User: One tryptophan stands out on the docking face of this bacterial DNA-cytosine methyltransferase, at the end of a strand that a nanobody's third loop lies against. What does a nanobody need in order to hold that face? Here are the sequences, numbered straight along each chain.
Target: MGFLFNDPYSKENRRKLRKNQTQAEQKIWSRLKGKNLGFKFFRQYSVGKYILDFYCPKKRLAVELDGGHHLEESHQEYDKMRSFYLQSKNIRVLRFWNNDVLKNPTLILERIVEELNNPS
Starting nanobody: QVQLVESGGGLVQPGGSLRLSCAASGSIFSRNIMGWYRQAPGKQRELVAHIYPNGNTNYADSVKGRFTISRDNAKNTVYLQMNSLKPEDTAVYYCNERPIYYYIVGGSGGGGYESWGQGTQVTVSS

In silico complex, binder last:
């Protein structure tokens, strides 16, 4: 099927997407660090051989940002193995599209707070 | 499960206006991003506009200044007001609903999916 998660930004060029990912990561981290949401988050947190973008150990919640792009076949297999491992550790992983973070950071943060306090 | 029903399409002359509606049922509409996409024959489906739960909007360059997306959370309905229509706007218009996040691991099994309507035809022709 031609739509992997129906990426709403699939036609944006690669250079713009890399720039947006860095900006989105910085925007989210500025709001997660220092217990700004009431819980400690770590950036680039290691769990086994895998790394999580942002992770709250107390709630076992990872937050990751997605550039919204096609994964190479080797990355898709890696992500499947990674997902099985994280599931075995009872870790929840939420992903947000980078451009949604940039356009609506407050809404992103509200959703993260909801997951921290009332896991779905 | 979410059901989306578009209406308001039709035949209109260049320079005319149409207002598309999309009624959503079976979801937490007020928490989701609503959008309009269009697909002309032989072309890929393309984004026309998004509207976020807090009212922020995003438009494709080709429609800025001519189209307006809005939402009514009380009626679970999103609208696309299309003014100054051109023949190039001829397409099937699809309503889309998606969450602002998706689960990779954990959470409820039903989270993170987007929904599409059946589409409504807009034809701009003299």
């Amino acid at each position: 099927m031609g739509f992997l998660f129906n990426d709403p930004y699939s036609k944006e060029n690669r250079r713009k997407l890399r720039k947006n990912q860095t900006q989105a990561e910085q925007k989210i981290w500025s709001r997660l660090k220092g217990k700004n949401l009431g819980f400690k988050f770590f950036r680039q947190y290691s769990v086994g051989k895998y790394i999580l973008d942002f992770y709250c150990p107390k709630k076992r919640l990872a937050v990751e940002l997605d550039g919204g792009h096609h994964l190479e076949e080797s990355h898709q297999e890696y992500d499947k193995m990674r997902s099985f491992y994280l599931q075995s550790k009872n870790i929840r992983v939420l992903r947000f599209w980078n451009n949604d973070v940039l356009k609506n950071p407050t809404l992103i943060l509200e959703r993260i707070v909801e997951e921290l306090n009332n896991p779905s | 499960q979410v059901q989306l029903v578009e209406s308001g399409g039709g035949l209109v002359q260049p320079g005319g206006s149409l207002r598309l509606s999309c009624a959503a049922s079976g979801s937490i509409f007020s928490r989701n991003i609503m959008g309009w996409y269009r697909q002309a024959p032989g072309k890929q489906r393309e984004l026309v506009a998004h509207i976020y739960p807090n009212g922020n909007t995003n438009y494709a360059d080709s429609v800025k200044g001519r189209f307006t997306i809005s939402r009514d959370n009380a009626k679970n309905t999103v609208y696309l007001q299309m003014n100054s229509l051109k023949p190039e706007d001829t397409a099937v218009y699809y309503c889309n609903e998606r969450p602002i996040y998706y689960y990779i691991v954990g959470g409820s099994g039903g989270g993170g999916y987007e929904s599409w309507g059946q589409g409504t035809q807009v034809t701009v022709s003299s």

Reply: That tryptophan is W97, and the nanobody's Y102 packs on it. Beside it, I104 and V105 pair backbone to backbone with the target's V93, R98 forms a salt bridge with D100, and Y52 reaches D100, N104 and L107. All of this is computed, not measured: the structures are modelled, and each change is judged by how a prediction model rates the resulting interface. I call the best design so far the parent, and each variant is compared with it.

User: Start with I104V, V105Y and G109N, all in the third loop. What happens?

Reply: Together they are predicted to be tolerated, with no real change, so the parent stays. V104 keeps I104's pairing with V93 and its packing on V93 and R95. Y105 loses V105's pairing with V93 and touches only Q87, while the neighbouring G106 gains a backbone hydrogen bond to Q87. Position 109 has no steady contact either way. The pose shifts, and the gain at G106 may offset the loss at 105.

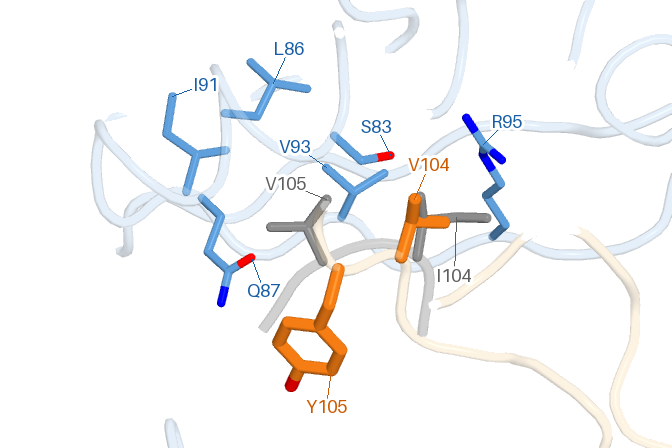
I104V and V105Y near the target's S83, Q87, V93 and R95, with old side chains in gray, new ones in orange and target residues in blue. The close-ups each come from a single predicted structure, whose polar contacts are dashed; the text goes by what most predictions agree on, which may be fewer bonds.

User: Next, Y52->M in the second loop and R98->H in the third?

Reply: This variant is far less likely to bind, by the model, and is dropped. In the parent, Y52 hydrogen-bonds to the target's Y9 and D100, and R98 pairs with D100. The model settles on no reliable pose for the pair, so their new contacts can't be read. Histidine carries a weaker positive charge than arginine, which may leave D100 poorly answered, but the two effects can't be separated.

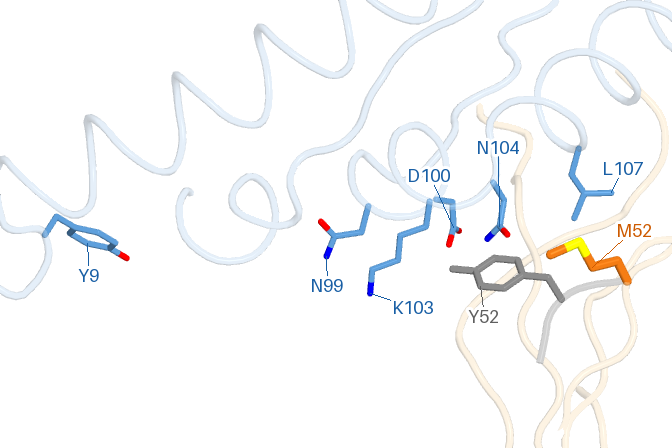
Y52M beside the target's D100, N104 and L107.

User: What about Y52->N with Y103->F?

Reply: Strongly damaging, by prediction, so the parent stands. Y103 packs on the target's L94 and hydrogen-bonds to E115; phenylalanine keeps the ring but has no hydroxyl for that bond. Asparagine is smaller than Y52 and has no ring to lay on L107. Either loss could matter, and again the modelled pose is too uncertain to show which.

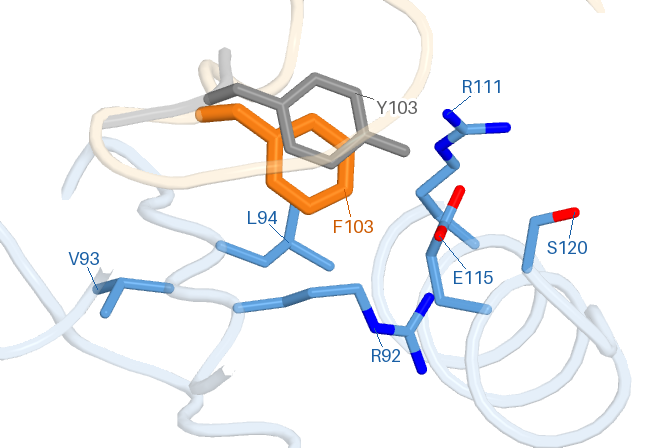
Y103F near the target's L94, R111 and E115.

User: And R98->N, Y103->R and I104->L together?

Reply: The model expects this trio to be very harmful, and it is not kept. Asparagine has no charge to pair with D100, which is a likely part of the problem. No trustworthy pose emerges, so the fate of R103 and L104 stays open.

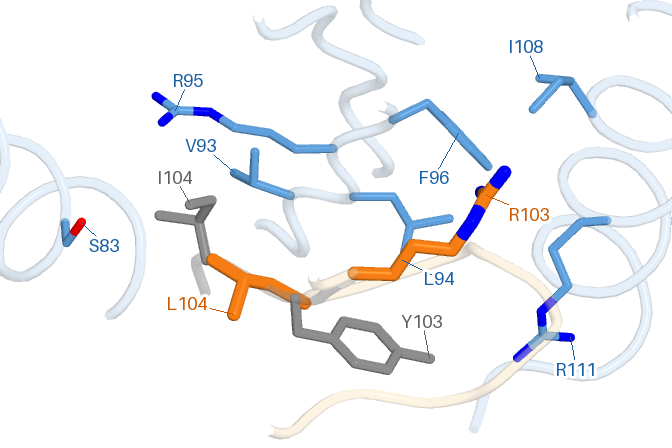
I104L and Y103R, laid onto the earlier pose, near the target's V93, L94, R95 and R111.

User: Try I100->L, I104->V and G110->P.

Reply: This variant is more likely to bind, by the model, and becomes the parent. The contacts don't explain why. L100 packs on L107 and I108 just as I100 did, V104 keeps the pairing with V93, and P110 has no steady contact. Elsewhere Y103 now packs on E115, while Y101 loses a hydrogen bond to R111. The three replacements share the credit.

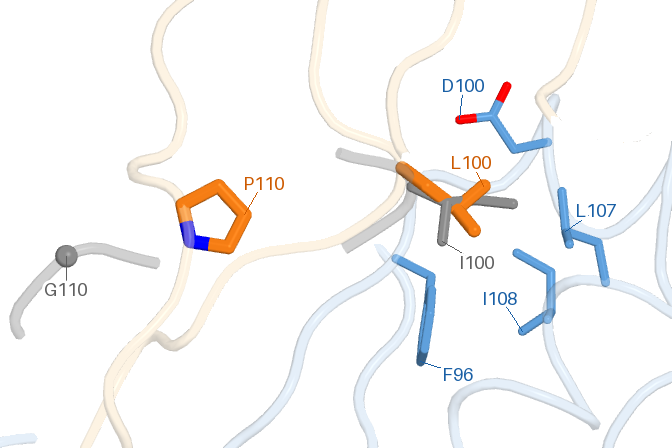
I100L and G110P near the target's F96, D100, L107 and I108.

User: From that parent, R31->P in the first loop, Y52->G and G107->T?

Reply: Predicted to be severely damaging, so it goes no further. R31 sits close to the target's R111, a like charge, and P31 touches nothing steadily. G52 loses all of Y52's contacts with D100, N104 and L107, and T107 makes none. The pose shifts, and P53, N54 and N56 let go of the target too. Glycine has no side chain to fill Y52's place, a plausible contributor.

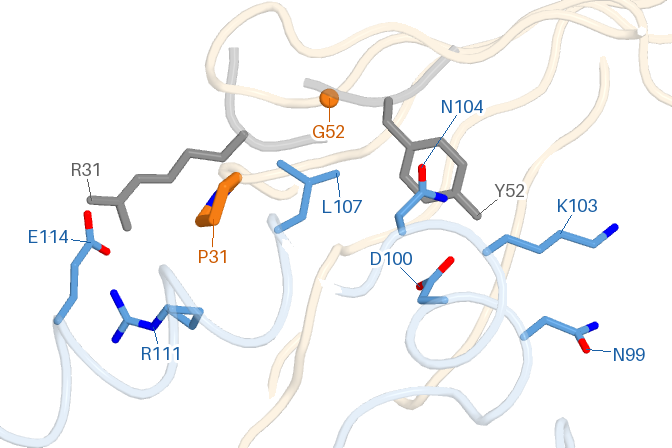
Y52G and R31P near the target's D100, L107, R111 and E114.

User: Now N56->G and V105->T?

Reply: Predicted to be helpful, and both are carried forward. N56 gives up its hydrogen bond to N104, and G56 only grazes that residue. T105 keeps the backbone pairing with V93, and its side chain adds hydrogen bonds to the backbone of I91 and V93. A small polar side chain probably suits this strand edge, though the variant doesn't isolate it from N56G.

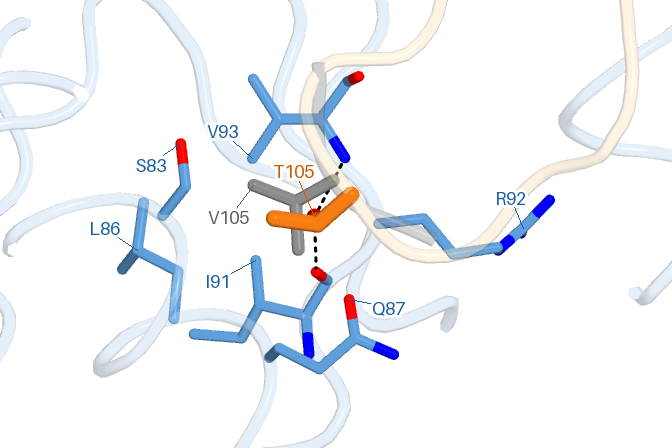
V105T near the target's S83, Q87, I91 and V93.

User: How about I33->T and Y102->R?

Reply: Far less likely to bind, by the model; the parent is unchanged. R102 gains a salt bridge with D66, still packs on R95 and W97, and keeps its backbone pairing with R95. It also brings a positive charge close to R95, and that repulsion may cost more than the salt bridge returns. Position 33 stays at the fringe of D100, while Y52 loses L107 and N58 loses K103.

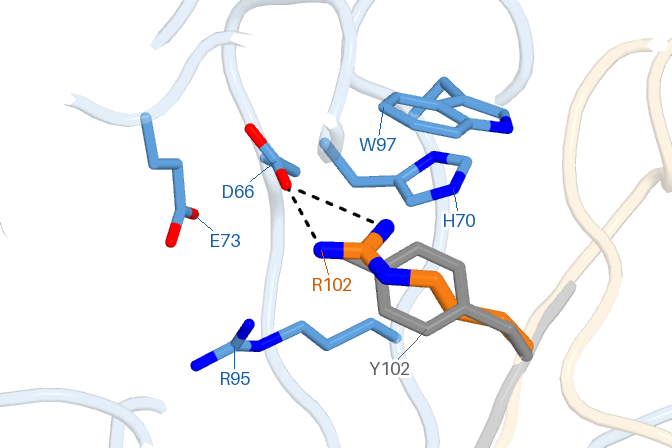
Y102R near the target's D66, R95 and W97.

User: Then Y103->E and G106->P?

Reply: This pair is predicted to be advantageous and forms the new parent. Y103 had hydrogen-bonded to R111 and E115; E103 instead makes a salt bridge with R92 and still packs on L94. P106 packs on S83 and F84, where G106 barely made contact. Y102 loses its hydrogen bond to D66, yet Y101 gains one to E115. Glutamate's negative charge beside R92 is a reasonable explanation, with P106 a possible partner in it.

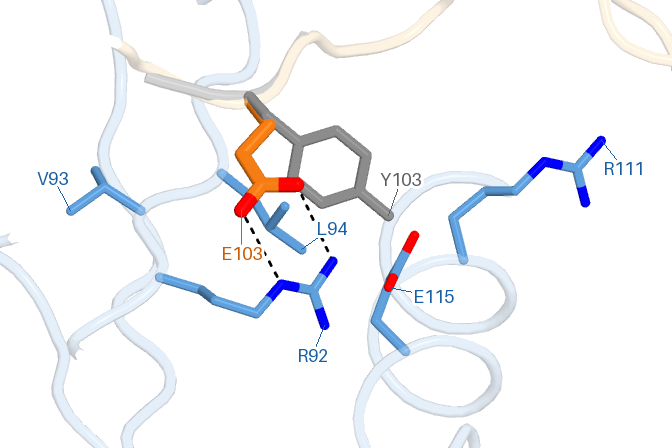
Y103E near the target's R92, L94, R111 and E115.

User: P99->A and L100->R?

Reply: The forecast is heavily harmful, and the parent holds. L100 packs on F96, D100, L107, I108 and R111; R100 keeps only L107 and sits near R111. Putting like charges together in a largely greasy spot likely hurts. Position 99 hardly meets W97 in either form. R31 also loses its salt bridge with E114.

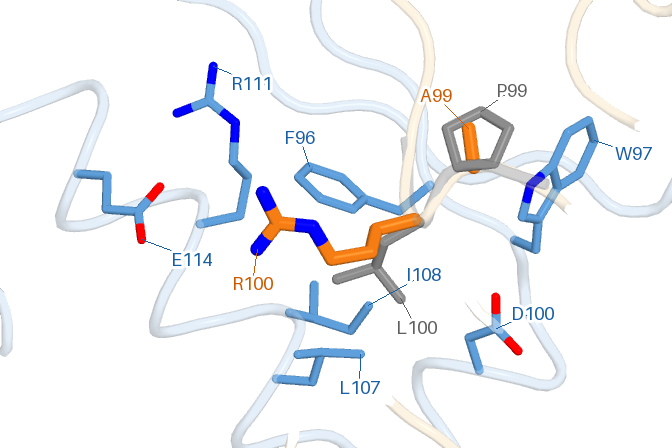
L100R and P99A near the target's F96, L107, I108 and R111.

User: N54->F, P110->L and G111->A?

Reply: Predicted to be damaging, though less drastically, so none is kept. F54 still packs on L107 but can't replace N54's hydrogen bond to N104. P110 had come to pack on W97, and L110 loses that contact. Position 111 touches nothing steadily before or after. The lost polar contact at N104 may contribute, but the three changes are not separated.

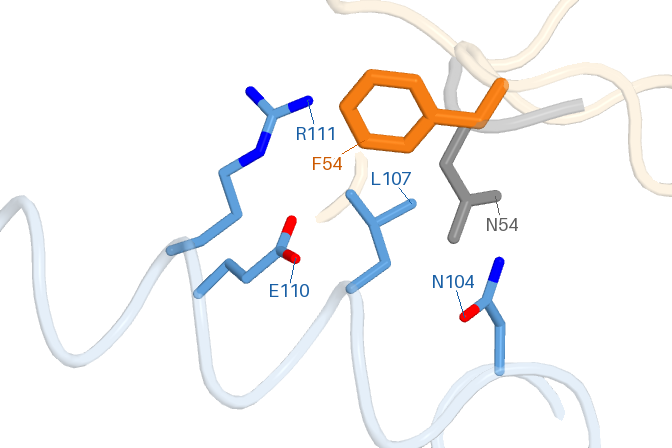
N54F near the target's N104 and L107.

User: What if N54 becomes K and V104 becomes I?

Reply: Less likely to bind, by the model, by a plain margin, and set aside. K54 trades the N104 hydrogen bond for a salt bridge with E110. I104 loses the pairing with V93 and makes a backbone hydrogen bond to S83 instead. The new salt bridge perhaps fails to repay those losses. Isoleucine did pair with V93 in the starting design, so it isn't inherently unsuitable.

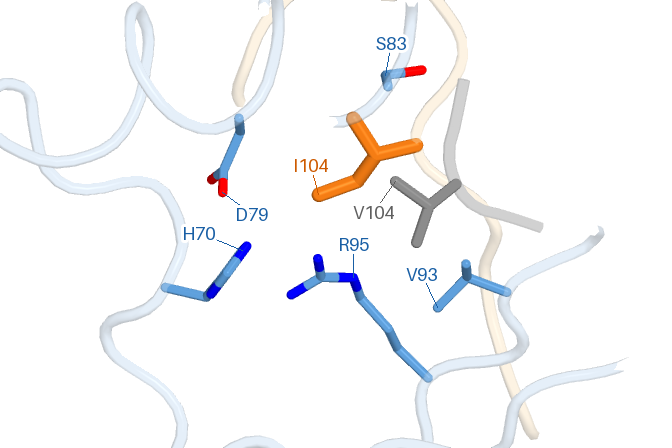
V104I near the target's S83, V93 and R95.

User: R98->I with E103->D?

Reply: Predicted to be profoundly harmful, and rejected. Isoleucine can't offer D100 a charge, a likely weakness. Aspartate keeps E103's charge on a shorter side chain, but with no dependable pose, whether it still reaches R92 is unknown.

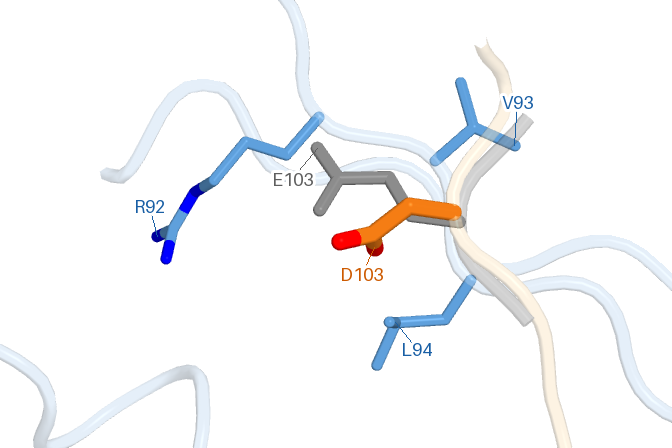
E103D near the target's R92, V93 and L94.

User: N58->D and Y101->R?

Reply: Strongly damaging, in the model's view, so the parent remains. D58 actually gains a salt bridge with K103. R101 pairs with E115 and hydrogen-bonds to the backbone of V93, but it crowds R111 with like charge, which may outweigh both. E103 also loses its salt bridge with R92.

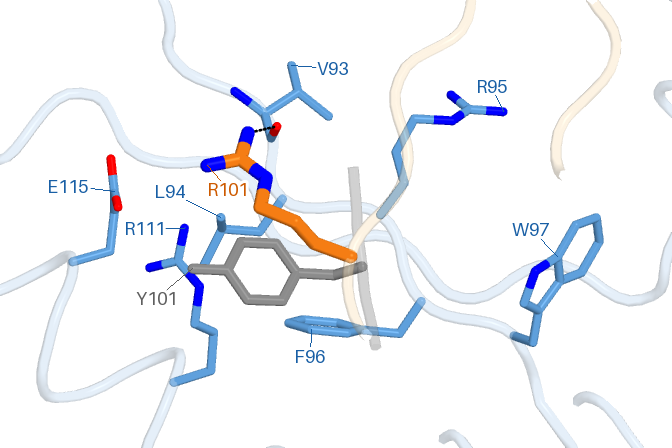
Y101R near the target's L94, F96, R111 and E115.

User: And N58->R, E103->A and P110->V?

Reply: Much less likely to bind, by the model, and not adopted. R58 loses N58's packing on K103, A103 merely brushes V93, and V110 loses W97. The pose shifts as well. Alanine has no charge to offer R92, one probable cause among several.

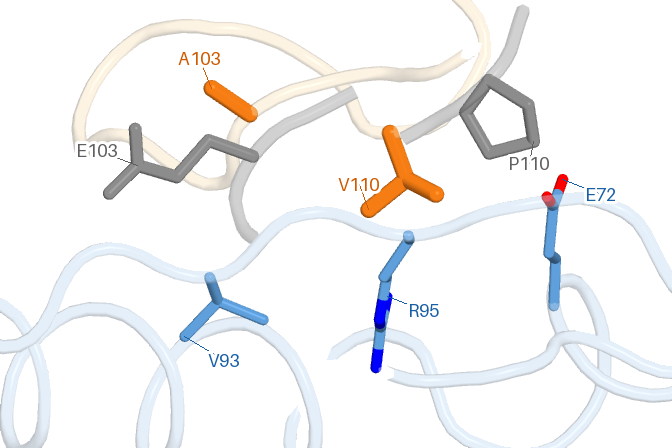
P110V and E103A, with the old binder laid onto the new pose, near the target's E72, V93 and R95.

User: So which design comes out on top?

Reply: The parent formed by Y103E and G106P. It differs from the start by I100L, I104V, G110P, N56G, V105T, Y103E and G106P, and is predicted to be far more likely to bind than the starting design.
Best design: QVQLVESGGGLVQPGGSLRLSCAASGSIFSRNIMGWYRQAPGKQRELVAHIYPNGGTNYADSVKGRFTISRDNAKNTVYLQMNSLKPEDTAVYYCNERPLYYEVTPGSGPGGYESWGQGTQVTVSS

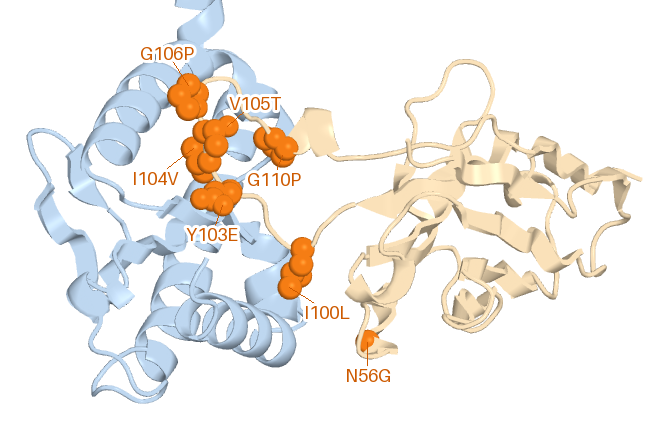
The whole modelled complex, target in pale blue and nanobody in pale orange, with the side chains that differ from the start as orange spheres.

User: What, then, does this target want from a binder?

Reply: The predictions favor a positive charge at 98 for D100: histidine, asparagine and isoleucine there all appear in variants that fare far worse. They favor tyrosine at 52, over D100 and L107, since methionine, asparagine and glycine do no better. Position 100 wants a greasy side chain, leucine or isoleucine, against L107 and I108. Tyrosines suit 101 and 102, near F96 and W97.

Along the strand, valine at 104 and threonine at 105 pair well with V93, and glutamate at 103 answers R92. Proline at 106 and 110 gives modest packing on S83, F84 and W97, and asparagine at 54 holds N104.

What to avoid is extra positive charge near R95 and R111: arginine at 100, 101 or 102 goes with a large predicted loss, even where it gains a salt bridge. Most of these changes were made in company, so each lesson is a lead rather than a proof, and whether any of these designs truly binds is unknown.